Changing a minibinder's side chains against an adenylate kinase

An isoleucine ends the target chain studied here, placing a greasy side chain just beyond a helix rich in acidic residues. The target is adenylate kinase from Burkholderiales, possibly one domain of it, and the binder was an 82-residue miniprotein with a long loop followed by two helices. Every structure and binding effect described here was a computational prediction, with nothing measured.

Target sequence: MTIFVAGMHGVGKTFLAKPACERLGLLHATASQLIREERGTASWGTDKRSNAIDENQRALIAAVSRVRATGRTLLLDGHFVLRGSDGEPVLLAPEVFRDLGCVGVVLLEAKVEQIAPRLRDRGDNSWTMQQIARFVAEESKHAEHVCSHLNLQYRKIESPTPECFDEMVAALMI

Starting binder sequence: QRYRFYYRDDDRRRRRRRRDDGYYWTDEDVAFSIAIIAQALARLRDPGISAEQRRQYLRLLAWFLRRLRRQRAYLARQRRRQ

A model of the two together, with the target as the first chain:
Amino acid sequence: MTIFVAGMHGVGKTFLAKPACERLGLLHATASQLIREERGTASWGTDKRSNAIDENQRALIAAVSRVRATGRTLLLDGHFVLRGSDGEPVLLAPEVFRDLGCVGVVLLEAKVEQIAPRLRDRGDNSWTMQQIARFVAEESKHAEHVCSHLNLQYRKIESPTPECFDEMVAALMI
Amino acid sequence: QRYRFYYRDDDRRRRRRRRDDGYYWTDEDVAFSIAIIAQALARLRDPGISAEQRRQYLRLLAWFLRRLRRQRAYLARQRRRQ
């Protein structure tokens, strides 16, 4: 099964998710890492890349399918909304999350004042405060829509403690 | 560093904020832990689960058993203060 951890860049997904996976015995991955690894293999090959986002989601589904075949639970860090080349939101189709085998979602939020410094500390100065706020809102709205459409368990939480985060993840495994 | 102070559960988990000993729980939190433990045990009795799923549910069970022990100790201390 796949549990999806969503939220704006800099919200703290990996900070919470990686230690939670160590404590709960889950596999941890980020969508960007799996996409990069999958597309970098010789067997991936090819493509008529008229739409790079769609190609990335196919790569992600392929990588996650192999993890699912192991029977282990995957905690997958990712996004419901991507930033397009023009800076506008790109909403991922609900079918992506169905094909990933998602059984539940934890959406992490934080105040813009907490997110912005974290992005700067990573060397990412491409986000204005206004864009951060916009994408936090778009992520929440689309996550709720997808979860309602697919009938997924859905939890939204602001700045949880590690113990609270672990509890939410563990509950989704049942 | 002090990331545990950076991520706070302040919406529906306000009762879980630190008080004197860094945590607070209610009888509802105990009931939730017991429910998860019961479900994990039920999954472990299913002969159809894989060896990998069995290992996963055993880790989940161990985690919630430790959490339940901590919750009960907390509530016992709170009753003594009252």
């Amino acid at each position: 099964m796949t549990i999806f951890v969503a939220g704006m860049h800099g919200v703290g997904k990996t900070f919470l998710a990686k230690p939670a996976c160590e404590r709960l015995g889950l596999l941890h991955a980020t969508a960007s890492q799996l996409i990069r690894e999958e597309r970098g293999t010789a067997s991936w090959g090819t493509d008529k890349r008229s739409n790079a986002i769609d190609e990335n989601q196919r790569a992600l589904i392929a990588a996650v399918s192999r993890v699912r075949a192991t029977g282990r639970t995957l905690l997958l860090d990712g996004h419901f909304v991507l930033r397009g080349s023009d800076g506008e939101p790109v909403l991922l189709a609900p079918e992506v999350f169905r094909d990933l085998g998602c059984v539940g979602v934890v959406l992490l939020e934080a105040k813009v004042e907490q997110i912005a410094p974290r992005l700067r500390d990573r060397g990412d100065n491409s986000w204005t405060m206004q864009q951060i706020a916009r994408f936090v809102a778009e992520e929440s709205k689309h996550a709720e829509h997808v979860c309602s459409h697919l009938n997924l368990q859905y939890r939204k939480i602001e700045s949880p403690t590690p113990e609270c985060f672990d509890e939410m993840v563990a509950a989704l495994m049942i | 560093q002090r990331y545990r102070f950076y991520y706070r559960d302040d919406d529906r988990r306000r009762r879980r904020r630190r008080r004197d000993d860094g945590y607070y729980w209610t009888d509802e939190d105990v009931a939730f832990s017991i429910a998860i433990i019961a479900q994990a045990l039920a999954r472990l009795r299913d002969p159809g689960i894989s060896a990998e799923q069995r290992r996963q549910y055993l880790r989940l069970l161990a985690w919630f058993l430790r959490r339940l022990r901590r919750q009960r100790a907390y509530l016992a201390r709170q009753r003594r203060r009252q």

Binder helix 1 initially laid F32, I36 and Q39 against target E167, A171 and I174. On helix 2, binder L60, W63 and F64 covered a patch including target L24 and A170. Salt bridges joined binder E52 to target R72, and binder R16, R67 and R70 to the target's acidic E163/E167 region. A script chose the replacements, all in the binder, and each candidate was built on and compared with the best design so far.

The first candidate, D9M/R67A, came out behind in the prediction. Binder D9, in the loop, had only grazed target residues 158 to 161, whereas R67 had formed salt bridges with target E163 and E167. Alanine cannot pair with these acids, a plausible cost, although no reliable pose emerged to confirm it.

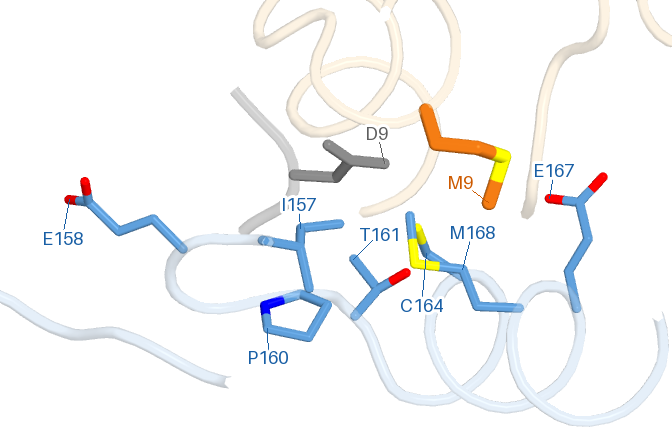
D9M laid onto the earlier pose near target E158, P160 and T161, with the old side chain gray, the new one orange and target residues blue. In every panel, a dashed line is a polar contact in that particular model; some don't hold up in repeat predictions, and the text doesn't count them.

With R59Q/R70Y, predicted binding was weaker. On helix 2, R59 had rested against target L24 and G25, and R70 had paired with target E163. Both replacements removed positive charge, but the candidate's placement was too uncertain to show which mattered.

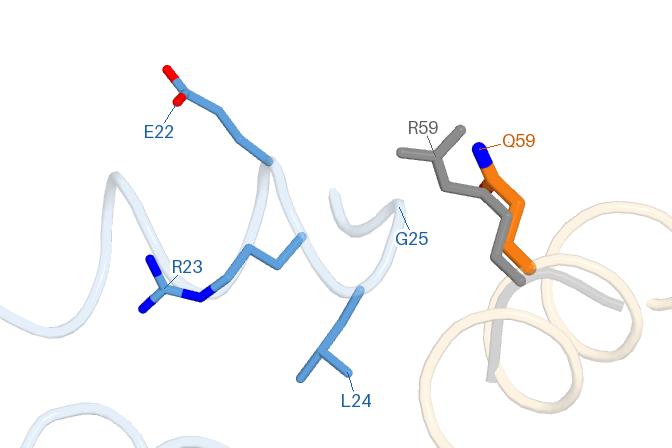
R59Q beside target E22, R23, L24 and G25.

The predicted effect of L60F/R70H was negative, again without a dependable pose. Binder L60 had sat against target A170 and I174, where a rigid ring might fit less easily. Histidine, mostly uncharged, would also be a poor substitute in the salt bridge to target E163.

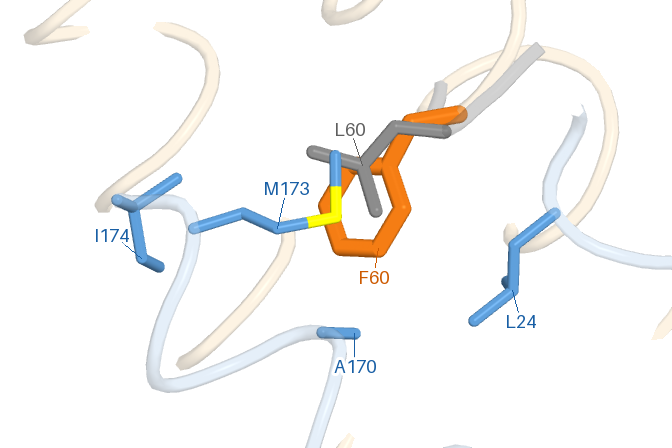
L60F among target L24, A170, M173 and I174.

Y6N/E52L/F64E/R67L was predicted to destabilize the complex. Binder Y6 had no lasting contact, but E52 and R67 had supplied salt bridges, and F64 had covered target E167 and A170. No trustworthy pose resulted, though a glutamate beside target E167 would be expected to repel it.

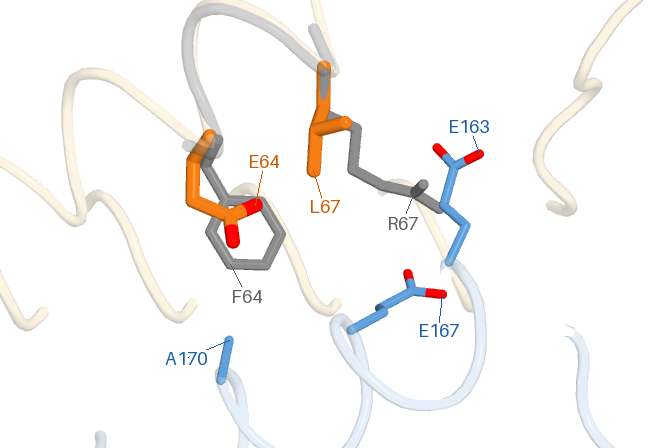
F64E and R67L laid onto the earlier pose, with target E163, E167 and A170.

Y3W/Y6S left predicted binding essentially unchanged. Neither loop tyrosine had held the target steadily. In a shifted pose, the new tryptophan merely brushed target R155 and the serine stayed free, suggesting little was at stake here.

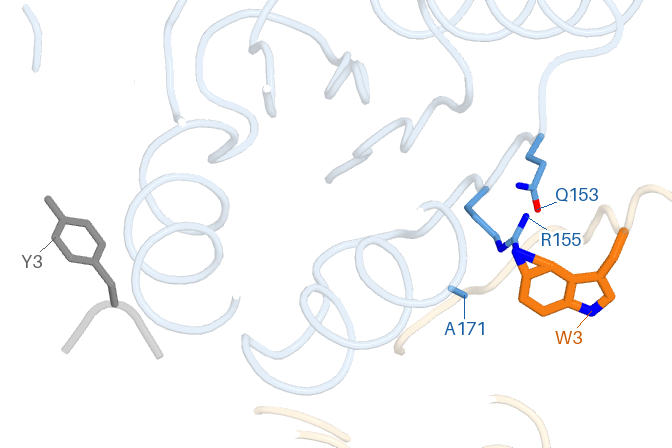
Y3W near target Q153, R155 and A171, with the old binder laid onto the new pose.

R8M/Y23N came out about level in the prediction. Binder position 8, previously free, gained packing against target K156, while position 23 lost its hold on target E163. These loop contacts may have offset each other, or both may have been minor.

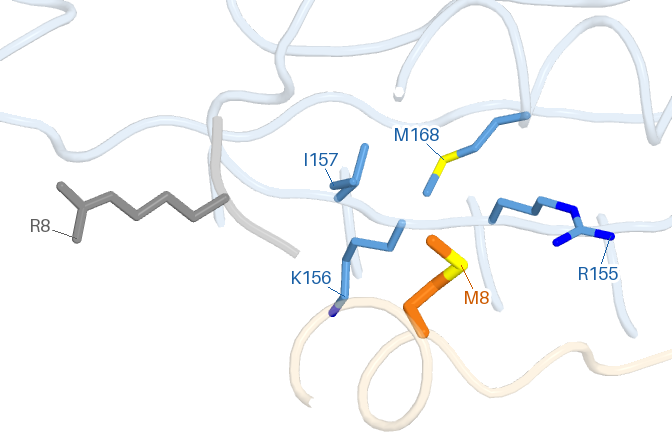
R8M near target R155, K156 and I157, with the old binder laid onto the new pose.

For R43K/R67Q, predicted binding was reduced and the pose unresolved. Binder R43, on helix 1, had scarcely reached target I174, and lysine kept its charge. Glutamine at 67 could not keep the salt bridges to target E163 and E167, making it the likelier cause.

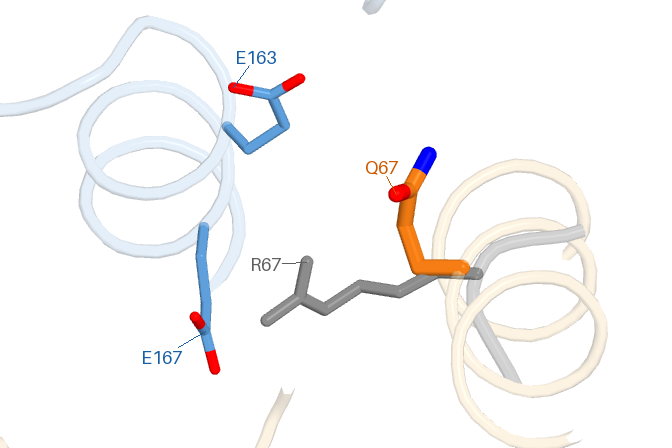
R67Q facing target E163 and E167.

R8Y/Y23K/E52K/Q56V fell behind in the prediction, with no clear placement. Binder R8 had been free, Y23 had touched target E163, and Q56 had leaned on target M173. E52K put a positive charge where the binder had paired with target R72, so repulsion was one possible explanation.

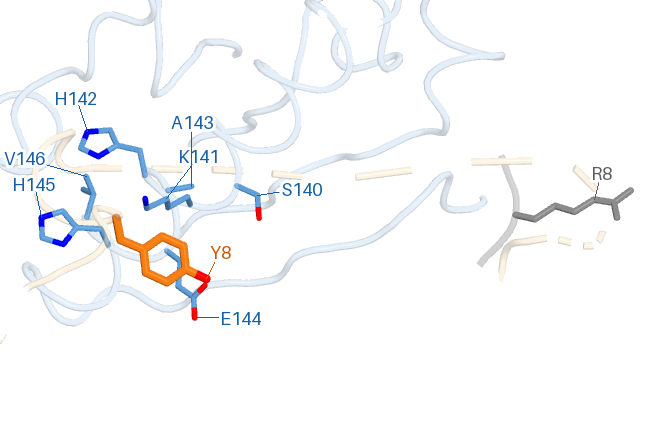
R8Y laid onto the earlier pose, with target residues S140 to V146.

Y7F/D9V/Q39H/R70L gave weaker predicted binding. The two loop positions had made little or no contact, while binder Q39 had packed against target I174 and R70 had paired with target E163. Leucine ruled out that pairing, but without a credible pose the cause stayed open.

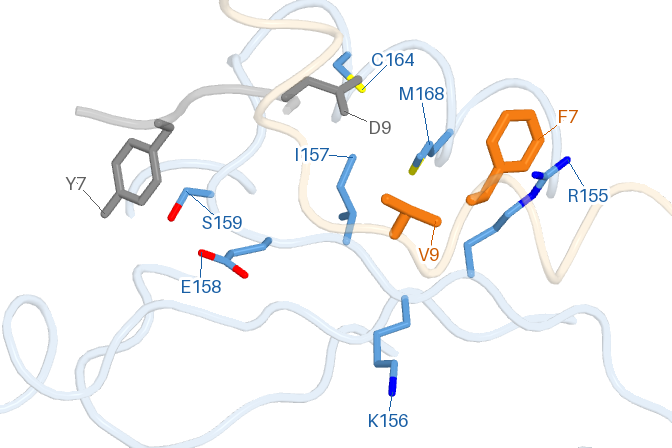
Y7F and D9V laid onto the earlier pose, with target R155 to S159, C164 and M168.

I36L/A40L was predicted to stabilize the complex. On helix 1, L36 kept the contact with target A171 and also reached I174, while L40 packed against the I174 that alanine had hardly touched. Fuller burial of this hydrophobic chain end probably helped, although the shifted pose also brought binder R13 and W63 to target E167. Both leucines were carried forward.

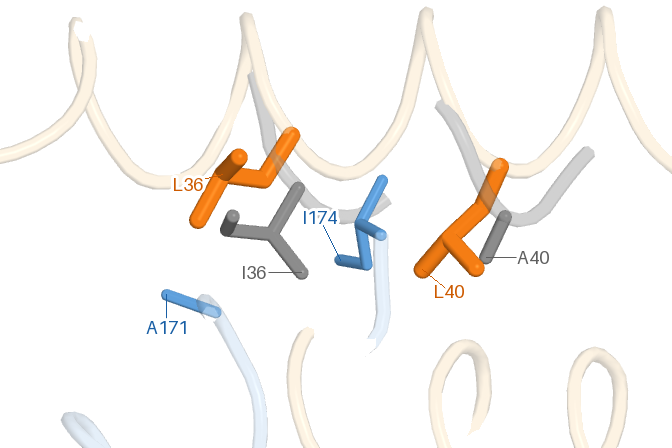
I36L and A40L beside target A171 and I174.

The predicted effect of Q39G/R67L was negative, and the pose was uncertain. Glycine removed the side chain that had lain against target I174, and leucine removed the charge facing target E163 and E167. Either loss could have mattered in this design.

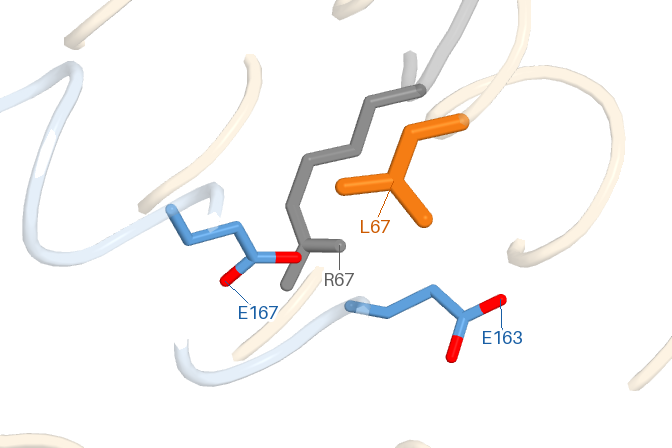
R67L opposite target E163 and E167.

Q1T/Y3V made no appreciable difference to predicted binding. Binder position 1 gave up a faint touch on target N151, and position 3 moved from target Q153 to N151. The salt bridge between binder R13 and target E167 also vanished, which suggested it was dispensable.

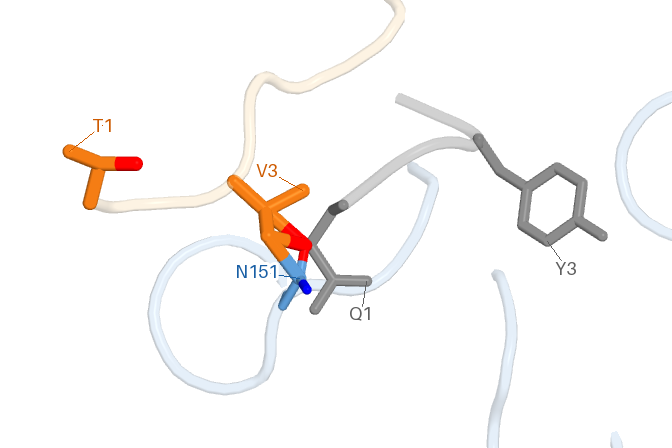
Y3V and Q1T near target N151, with the old binder laid onto the new pose.

R13G/W63Y came out far ahead in the prediction. Binder W63 had packed against target L24, D166 and E167; tyrosine lay against R23, L24 and D166 and hydrogen-bonded to D166. A ring tipped with a hydroxyl seems well suited to this boundary between greasy and acidic surface.

As the pose shifted, binder L60 reached target L24, and binder R59 and R67 hydrogen-bonded to the backbones of target E22 and E163, respectively. The gain came despite losing the salt bridges from binder R13 to target E167 and from binder R67 and R70 to target E163. Tyrosine offered the more visible explanation, but glycine may have helped by freeing the loop. Both were kept.

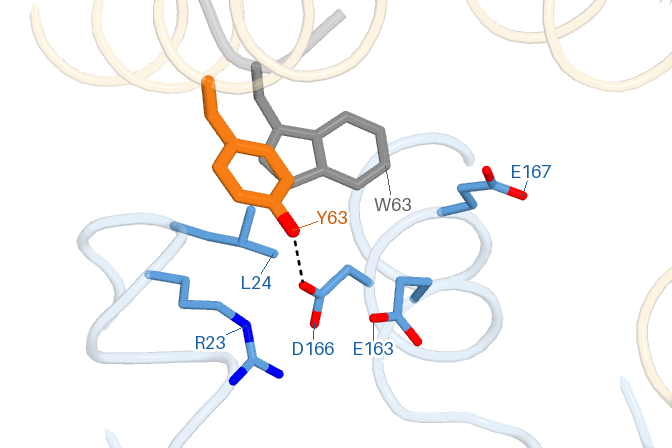
W63Y with target R23, L24, E163, D166 and E167.

With L36I/Q39G/R59I/R67L, predicted binding was about the same. Binder I36 still touched target I174 but lost A170, and G39 barely reached I174. Binder I59 kept the packing on target L24 and G25 without the backbone hydrogen bond, and L67 lay against target E167 without salt bridges. Q39G/R67L had been unfavorable earlier, so the improved interface may have made these side chains less necessary, or the accompanying replacements may have compensated.

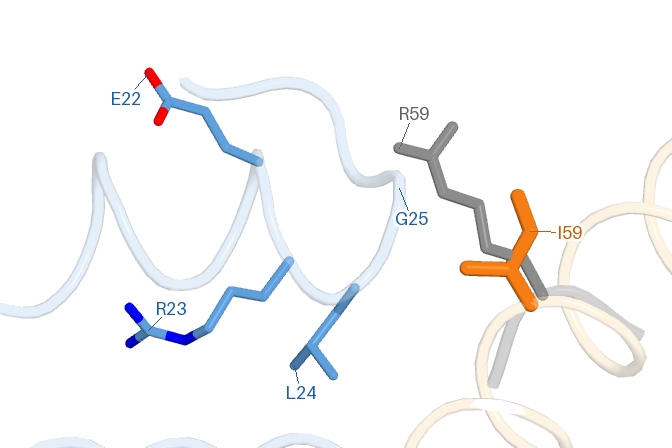
R59I beside target E22, R23, L24 and G25.

Predicted binding was also unchanged by D11G/R12Y. Binder position 11 lost its packing on target I157, while the previously idle position 12 settled against target M168. One hydrophobic contact had apparently been traded for another.

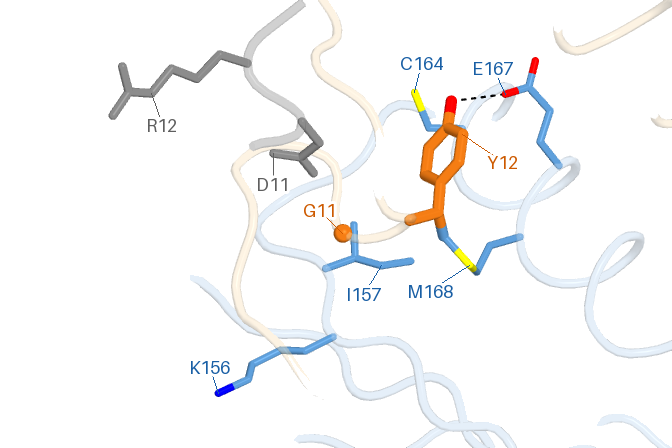
R12Y and D11G near target I157 and M168, with the old binder laid onto the new pose.

D10R/R12Y/R17A/Q53R improved predicted binding. None of these binder positions had held the target steadily. Now R10 formed a salt bridge with target E167, and Y12 packed against target I157, C164 and M168 while hydrogen-bonding to E167. On helix 2, R53 lay against target M1 and hydrogen-bonded to target T73; A17 stayed free.

The shifted pose also brought binder Y7 to target A171 and binder W25 to target E163, though R67 lost a salt bridge to target D166. Since R12Y had brought no gain alongside D11G, its benefit, if any, probably depended on its neighbors. All four replacements were carried forward.

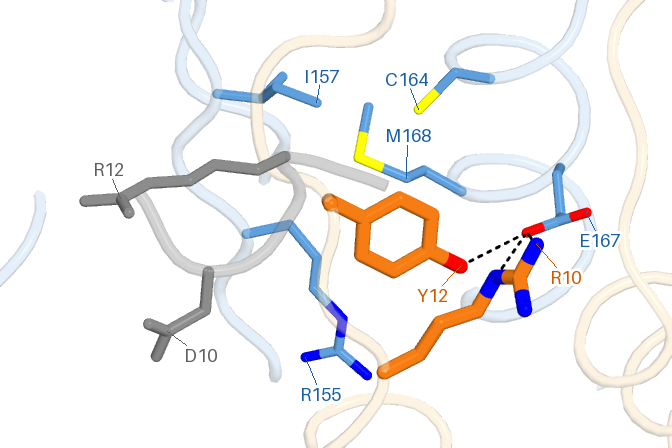
R12Y and D10R with target I157, C164, E167 and M168, the old binder laid onto the new pose.

R14L/E52A/L60F/F64V came out far behind in the prediction. Binder position 14 remained free and F60 kept the same partners as leucine. However, A52 lost target G71 and R72, the smaller V64 no longer reached target A170, and binder R10 lost target E167. New contacts from binder F32 and S33 evidently did not compensate.

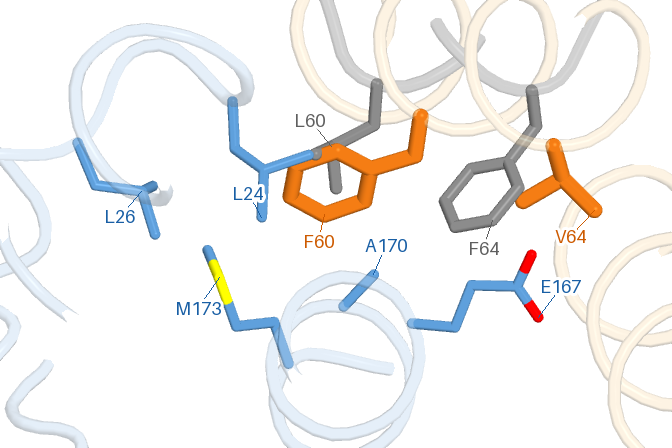
L60F and F64V among target L24, E167, A170 and M173.

For R43L/E52G/R59E/R67M, predicted binding was much weaker. Binder L43 still packed against target I174, but G52 let go of target G71 and R72. Binder E59 lost the hydrogen bonds to the backbone of target E22 and R23, and M67 touched target E163 without salt bridges. Binder R10 and W25 also lost their contacts. Uncharged residues at 59 and 67 had been tolerated before, which pointed toward the loss of E52 or the new acid near target E22, though neither was isolated.

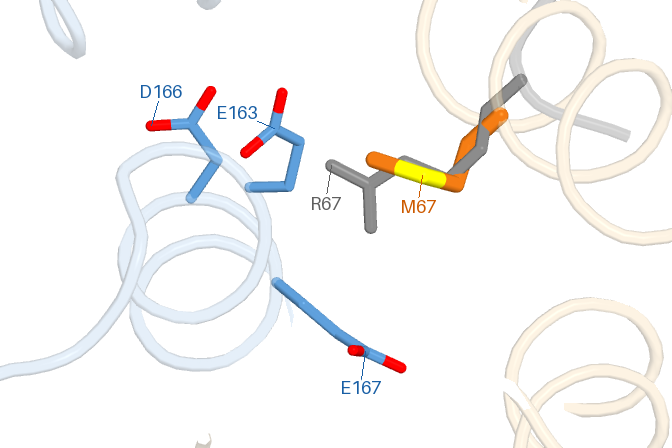
R67M near target E163, D166 and E167.

The best design overall combined I36L/A40L, R13G/W63Y and D10R/R12Y/R17A/Q53R. Its predicted binding was far stronger than that of the starting design, and its interface was modelled with confidence.

Final binder sequence: QRYRFYYRDRDYGRRRARRDDGYYWTDEDVAFSIALIAQLLARLRDPGISAERRRQYLRLLAYFLRRLRRQRAYLARQRRRQ

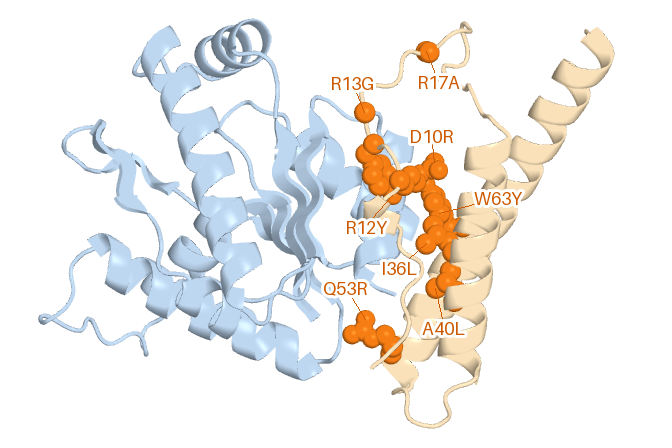
The final complex, with the target pale blue, the binder pale orange and side chains that differ from the start shown as orange spheres.

The predictions favored hydrophobic cover for the end of the target chain: binder L36 and L40 over target A171 and I174, with L60 and F64 around target A170. At the polar edges they favored tyrosines that both packed and hydrogen-bonded, with binder Y63 at target L24 and D166, and Y12 at target M168 and E167. Among charged residues, they favored binder E52 opposite target R72, R10 opposite target E167, and R53 reaching target M1 and T73. Arginines at binder 59 and 67 suited the backbone near target E22 and the acidic helix, though one candidate did without both.

The predictions argued most consistently against removing binder E52, since every candidate that replaced it came out behind. Phenylalanine at binder 60, a small or acidic residue at 64 and an acid at 59 also appeared only in unfavorable candidates, while replacements at the start of the loop had little predicted effect. Because replacements always came in groups, these preferences remained inferences about combinations, and whether any of the designs really binds is unknown.